The target is an OmpA family protein from an unclassified Roseateles.

Target sequence: MKYLTRFLLPLLLLLLAACQQLPPAPSAAPPRWTEAQVQALRSLGFSSEDGEEWSLNLAASLLFDFDSERLKPQQMQQLEQVGRTLAGVGVPGLRIEGHSDNVGDADYNRRLSLRRAGSVAQALAAAGLQADKLPTQGFGSAKPIADNASESGRAQNRRVVLIAPSL

Starting nanobody, numbered sequentially along the chain: QVQLQESGGGLVQPGGSLRLSCAASGSSISLYRVGWYRQAPGKQREPVAISSRRGTTLYAEPVKGRFTISRDNAQNKVYLQMNSLKPEDTAVYYCWLRRSVTDASSWGQGTQVTVSS

Predicted structure:
Amino acid sequence: MKYLTRFLLPLLLLLLAACQQLPPAPSAAPPRWTEAQVQALRSLGFSSEDGEEWSLNLAASLLFDFDSERLKPQQMQQLEQVGRTLAGVGVPGLRIEGHSDNVGDADYNRRLSLRRAGSVAQALAAAGLQADKLPTQGFGSAKPIADNASESGRAQNRRVVLIAPSL
Amino acid sequence: QVQLQESGGGLVQPGGSLRLSCAASGSSISLYRVGWYRQAPGKQREPVAISSRRGTTLYAEPVKGRFTISRDNAQNKVYLQMNSLKPEDTAVYYCWLRRSVTDASSWGQGTQVTVSS
């Protein structure tokens, strides 16, 4: 009894120390979009370069009148449907970026692009996405995707981008 | 900003292999999605292989099972292992990285790969 207790206690402490010091628990794999979320994103026109960050590019001329952040009524309804669809599959939120061409005052364009991103975020929030999960940014002309020297390029730069960031 | 330099291109026979390397400087590639694009004569530049920041890999359909992208964040390098090369793989291959879809892309100068007998 005493011999067994004396040998078992040191062995038990050695085994417990080894187990507690080795190996660390496997870390959980990072979350991925579910198949349902991917299908919903694709069906709404989102695309992805890397399978993890998804985006939808919306031309400003489709969303707004000239020099306005007010959504056209049909486009507000379509954005509300985007919000309903994404909320329905558990997409937690989107980052909303406003962009402009390089024509006019740079500071004004930055502010207008932010207000435009805000209008889009409000439409998405009305449909079930949480407002604090819809961060907005306005970049004005700082991030062109096309050549501002042509009207075709300027039209491409005038946009709002919806981004489902990597989880 | 980030500078990219490719190496490892050359002339190879059909069925052969090449390993492309891309050295990055000016920033850690761990912050970026990285990849390889190619441009064949008379064609537009197209994606070949992309590695997400978290290591998810995507391949263009013509190269699946033959090409493997990898990254070494510690050495700040991106690799493309190209096996079972075909004449259709002849192109200039460009290293590429980007932080987000609305950020500017960074491109290398390209390395020529020619698959010919």

Nothing here has been assayed: the structures and all effects on binding are a model's predictions.

## Mutant I50M/R54T

What follows when I50M/R54T alters the binder's CDR2 loop?

The modelled interface deteriorates sharply, so the starting design remains the current lead. Binder Ile50 rests against target Asp50, while binder Arg54 forms a salt bridge with target Glu52 and hydrogen bonds to the target backbone at Pro31 and Leu167. The mutant cannot be placed reliably. Short, neutral threonine probably cannot replace those links, though methionine may share the blame.

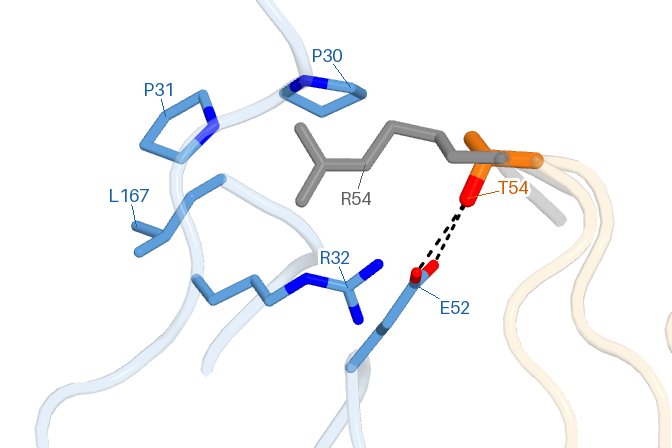
R54T near target Pro30, Pro31, Arg32, Glu52 and Leu167, with the old side chain gray, the new one orange and target residues blue. Throughout, dashed lines are the polar contacts of just the one model drawn; some don't hold up in repeat predictions, and the text doesn't count them.

## Mutant R98M

How does R98M, in CDR3, affect the design?

It is predicted to weaken binding greatly and is dropped. Binder Arg98 forms a salt bridge with target Glu49, and with methionine no dependable binding mode emerges. Methionine keeps much of arginine's length but none of its charge, suggesting that the ion pair matters.

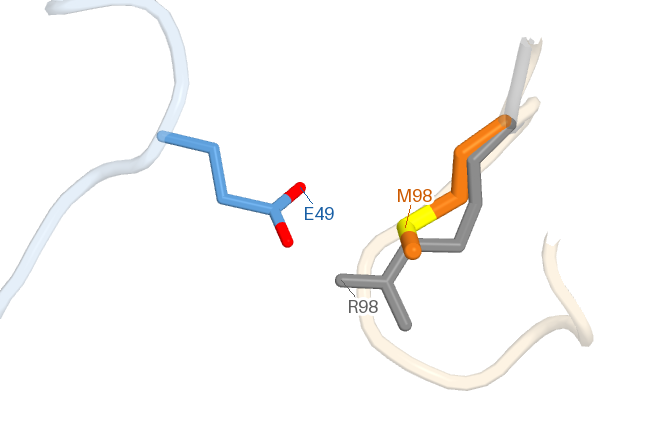
R98M overlaid on the earlier design's pose, beside target Glu49.

## Mutant L58V

What does shortening a CDR2 side chain through L58V do?

This mutant outperforms the starting design in silico and becomes the current lead. Leucine and valine both lie against target Asp50, so the contacts do not explain the gain.

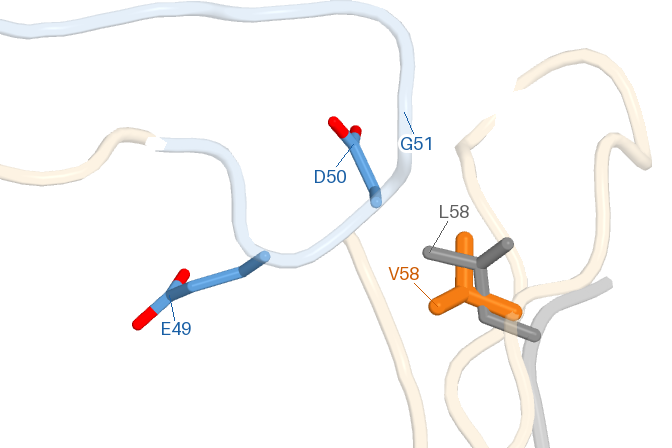
L58V beside target Glu49, Asp50 and Gly51.

## Mutant R54Y/T102N

How does R54Y/T102N, spanning CDR2 and CDR3, compare with the current lead?

It is inferior by the score and is set aside. Binder Tyr54 lies against target Ala28, Pro30, Pro31 and Glu52 but lacks arginine's salt bridge and bonds to the target backbone. Binder Asn102 keeps threonine's hydrogen bond to target Glu97 and adds others to His99 and Arg159, while binder Thr56 loses its bond to target Arg32. The CDR2 losses may outweigh the gains, but neither replacement is tested alone.

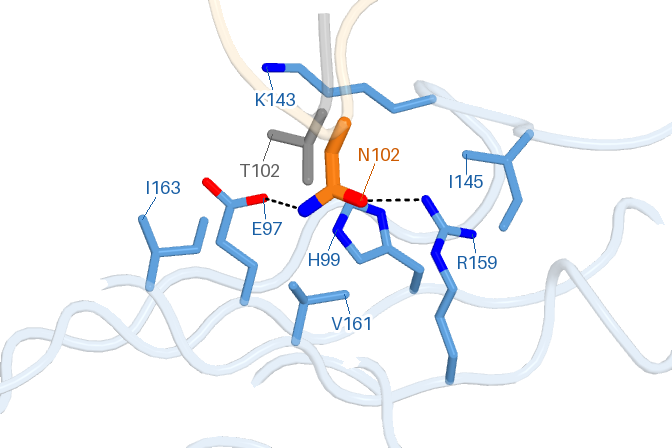
T102N among target Glu97, His99, Arg159 and Val161.

## Mutant S52T/T56I

What is the effect of S52T/T56I on two small polar CDR2 residues?

The pair is predicted to be severely damaging and is not kept. Binder Ser52 and Thr56 both hydrogen-bond to target Glu52, and the threonine also bonds to target Arg32. The mutant's placement is uncertain. Isoleucine has no hydroxyl for these bonds, and an extra methyl at binder position 52 may crowd the target.

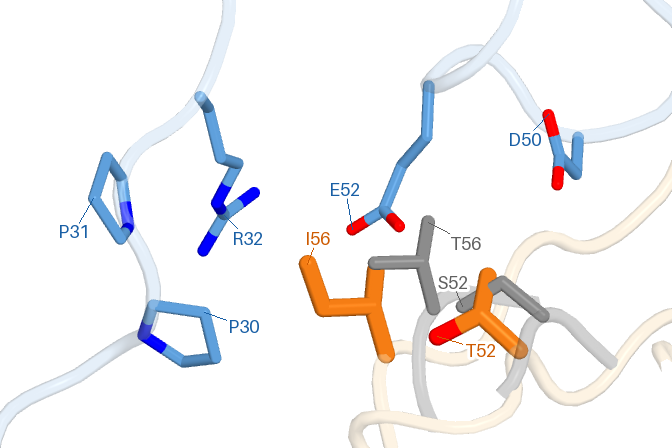
S52T/T56I near target Arg32, Asp50 and Glu52.

## Mutant S52Y/T102Y

What happens when S52Y/T102Y introduces two aromatic rings?

The mutant underperforms badly in silico, leaving the current lead unchanged. Binder Ser52 fits against target Asp50 and Glu52, and binder Thr102 against target Glu97 and Val161. The model finds no convincing complex with the tyrosines, perhaps because one or both sites lack room.

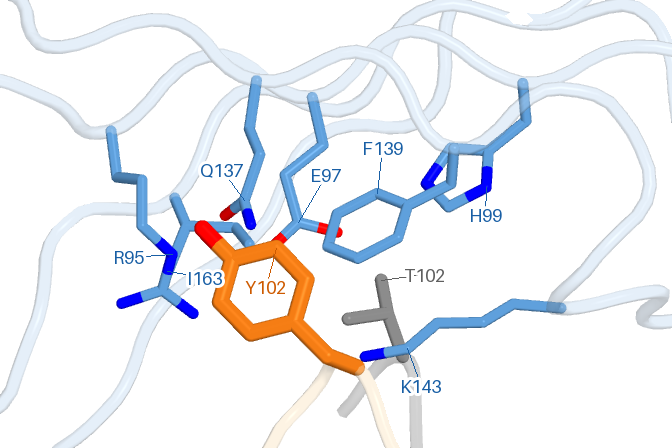
T102Y superimposed on the earlier design's pose, near target Glu97, His99, Phe139 and Lys143.

## Mutant S52G/V101L

How does S52G/V101L fare, removing one side chain and enlarging another?

The modelled interface deteriorates, and neither replacement is retained. Binder Gly52 loses serine's hydrogen bond and only grazes target Asp50 and Glu52, although the neighbouring binder backbone gains bonds to that glutamate. Binder Leu101 keeps valine's backbone bond to target Glu53 but shifts its packing from target Ile163 toward Glu49, Glu53 and Trp54. Lost packing at either site could be responsible.

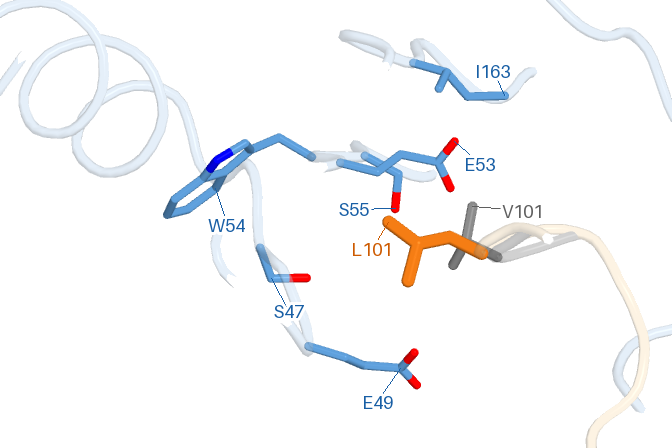
V101L among target Glu49, Glu53, Trp54, Ser55 and Ile163.

## Mutant T102D

What comes of placing a negative charge in CDR3 with T102D?

Predicted binding weakens drastically, and threonine stays. Binder Thr102 hydrogen-bonds to target Glu97 and touches Val161, both on strands. Aspartate yields no trustworthy pose, plausibly because its carboxylate repels that glutamate and suits the nonpolar valine poorly.

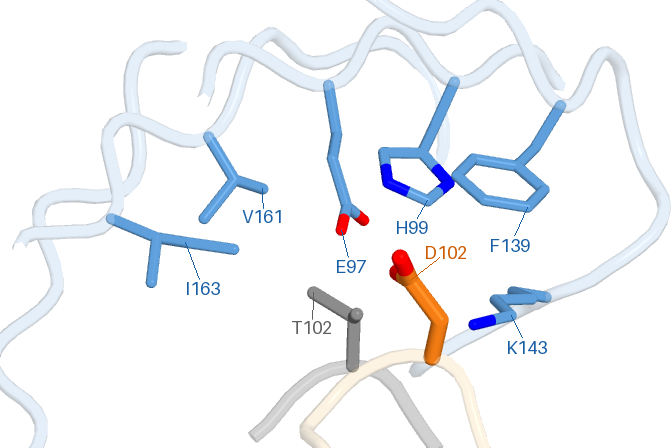
T102D laid over the earlier design's pose, near target Glu97, His99, Lys143 and Val161.

## Mutant S52L/T102G

Where does S52L/T102G stand against the current lead?

By the score it is far inferior, so it is discarded. Both replacements remove a binder hydroxyl that bonds to a target glutamate, Glu52 and Glu97 respectively, and the resulting complex is unresolved. Leucine may be too bulky and glycine may leave a gap, but their effects cannot be separated.

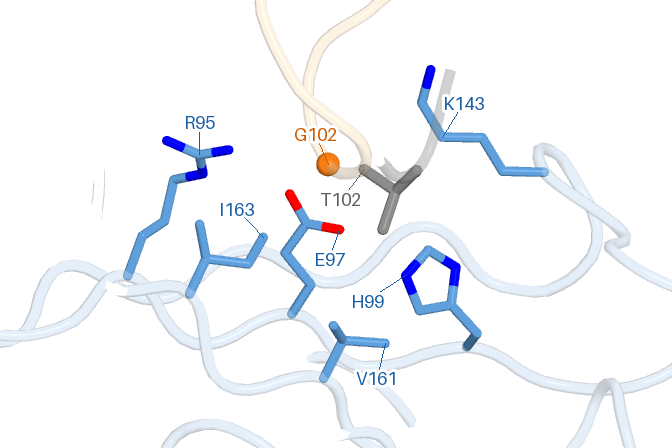
T102G near target Glu97, His99, Val161 and Ile163.

## Mutant V58F/S100G

How does the interface respond to V58F/S100G?

The combination is predicted to be damaging and is not adopted. Binder Phe58 keeps valine's contact with target Asp50 and also reaches Gly51. Binder Gly100, however, cannot make serine's hydrogen bonds to target Glu53 and Arg95, and binder Thr56 loses its bond to target Arg32. These losses may count for more than a new bond from binder Thr102 to target Lys143.

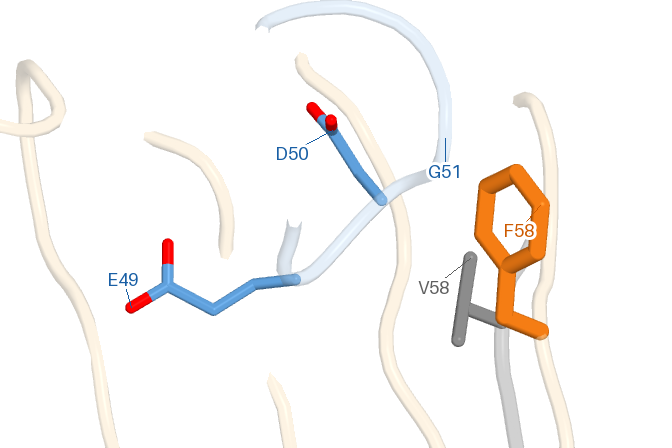
V58F beside target Glu49, Asp50 and Gly51.

## Mutant S52A/D103N

What results when S52A/D103N removes a hydroxyl and a charge?

The modelled interface improves, making this the current lead, with L58V carried along. Binder Ala52 loses serine's hydrogen bond yet still nestles against target Asp50 and Glu52. Binder Asn103 gives up the salt bridge to target Lys143. Meanwhile, binder Arg33 gains a salt bridge to target Glu49 relative to the previous lead, and the backbone of binder Arg54 bonds to target Glu52. Alanine may let CDR2 settle more snugly, though this pair does not isolate the cause.

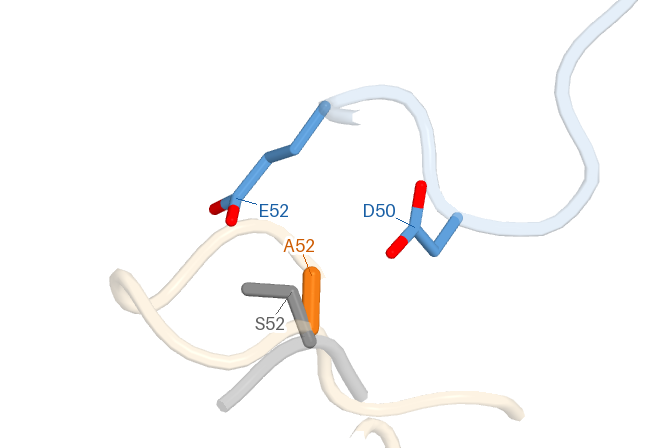
S52A against target Asp50 and Glu52.

## Mutant R98G/S100Y

What does reshaping CDR3 with R98G/S100Y bring?

In silico it underperforms by a wide margin and is rejected. Binder Arg98 pairs with target Glu49, and binder Ser100 bonds to target Glu53 and Arg95, whereas the mutant has no reliable docking arrangement. As with R98M, the lost charge is a likely cause, and tyrosine's bulk may add to it.

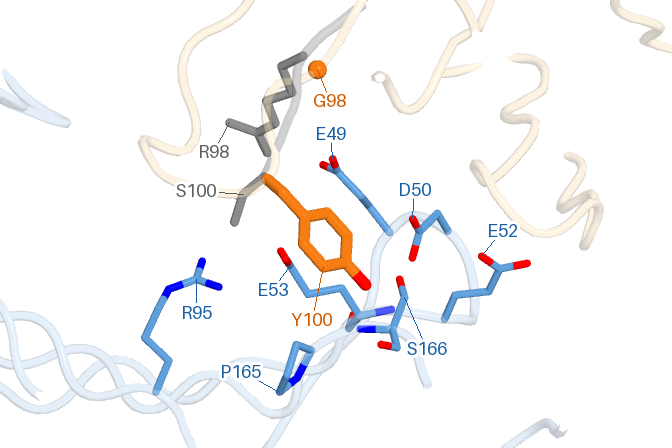
R98G/S100Y overlaid on the earlier design's pose, near target Glu49, Glu53 and Arg95.

## Mutant G55P/V58Q

How does CDR2 take to G55P/V58Q?

Binding is predicted to weaken markedly, so the current lead stands. Binder Gln58 touches target Asp50 just as valine does. Binder Pro55, though, loses glycine's backbone hydrogen bond to target Glu52, and the matching bond from binder Arg54 disappears, as does the salt bridge from binder Arg33 to target Glu49. Proline, rigid and lacking an amide hydrogen, may distort the loop, although glutamine could contribute.

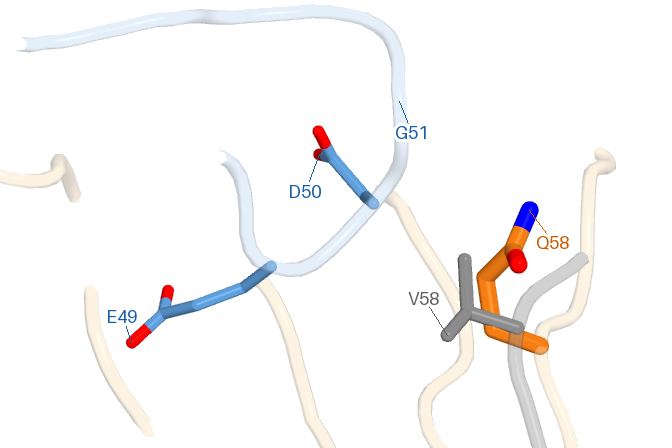
V58Q beside target Glu49, Asp50 and Gly51.

## Mutant R33K/N103D

What happens with R33K/N103D, which exchanges basic residues in CDR1 and returns an aspartate to CDR3?

The pair is predicted to be advantageous and is carried forward in the current lead. Binder Lys33 keeps arginine's salt bridges to target Glu49, Asp50 and Glu53, while binder Val101 takes over the packing against that last glutamate. Binder Asp103 restores the salt bridge to target Lys143, which asparagine hardly reaches. That ion pair is a plausible source of the gain, but lysine may help too.

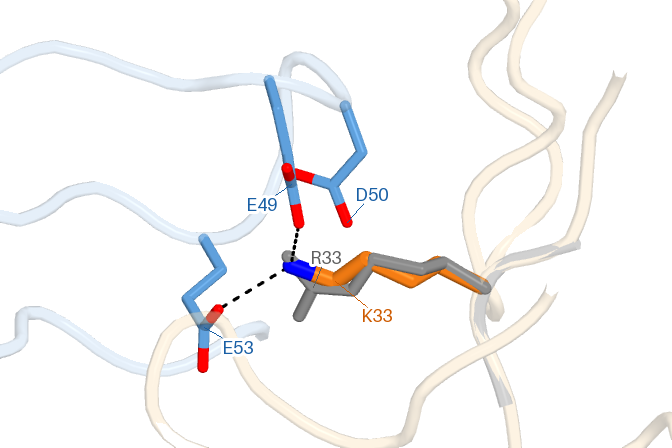
R33K facing target Glu49, Asp50 and Glu53.

## Mutant R98K/T102H

How does R98K/T102H, again in CDR3, compare?

It is far inferior by the score and is dropped. Binder Lys98 preserves the salt bridge with target Glu49. Binder His102 still bonds to target Glu97 but leans on Lys143 instead of Val161. Such modest contact changes do not readily explain so large a decline.

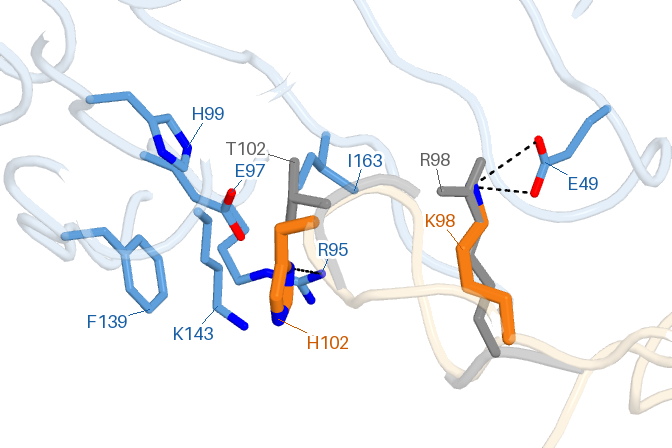
R98K/T102H near target Glu49, Glu97, His99 and Lys143.

## Mutant R54H/T56D

What is the effect of making CDR2 more negative with R54H/T56D?

The replacements are predicted to be tolerated, with no clear change, and the current lead stays. Binder His54 keeps the hydrogen bonds to target Glu52 and Leu167 and adds one to Arg32, but loses packing against Pro30 and Leu167. Binder Asp56 forms a salt bridge with target Arg32, where threonine makes a hydrogen bond, yet sits near the like charge of target Glu52. Gains and losses may roughly cancel.

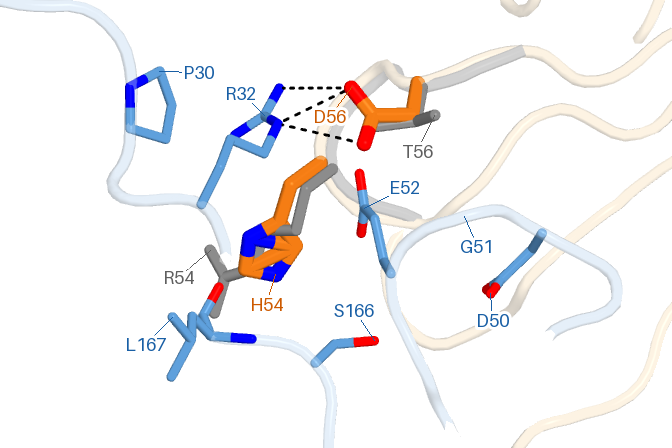
R54H/T56D near target Pro30, Arg32, Glu52 and Leu167.

## What the predictions favor

The best design overall is R33K/S52A/L58V, which far outperforms the starting nanobody in silico.

Final sequence: QVQLQESGGGLVQPGGSLRLSCAASGSSISLYKVGWYRQAPGKQREPVAISARRGTTVYAEPVKGRFTISRDNAQNKVYLQMNSLKPEDTAVYYCWLRRSVTDASSWGQGTQVTVSS

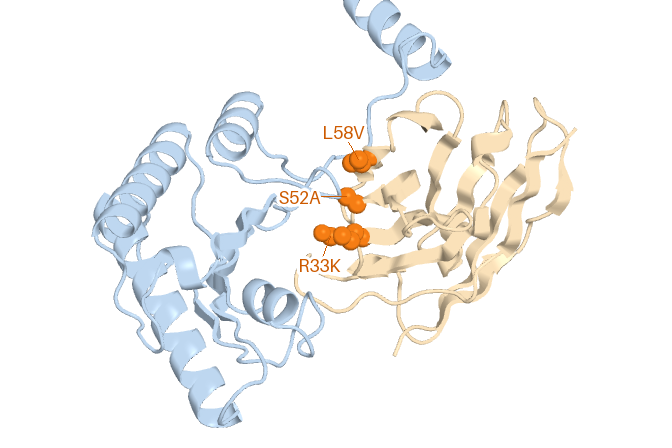
The final complex, with the target pale blue, the binder pale orange and the R33K/S52A/L58V side chains as orange spheres.

The predictions favor a binder that meets the target's acidic loop, Glu49 to Glu53, with positive charge from Lys33 and Arg98. In binder CDR2 they favor compact side chains, Ala52 and Val58, and a backbone at positions 54 to 56 that can hydrogen-bond to target Glu52. In CDR3, binder Ser100 offers a small hydroxyl to target Glu53 and Arg95, and binder Thr102 does the same for target Glu97. Binder Val101 supplies nonpolar contact with target Ile163, and binder Asp103 pairs with target Lys143.

The clearest things to avoid in the binder are losing the charge at 98 and placing an acid at 102. Larger residues at 52, proline at 55, rings at 102 and glycine in place of the small contact residues also look unfavorable, though that evidence comes only from paired replacements.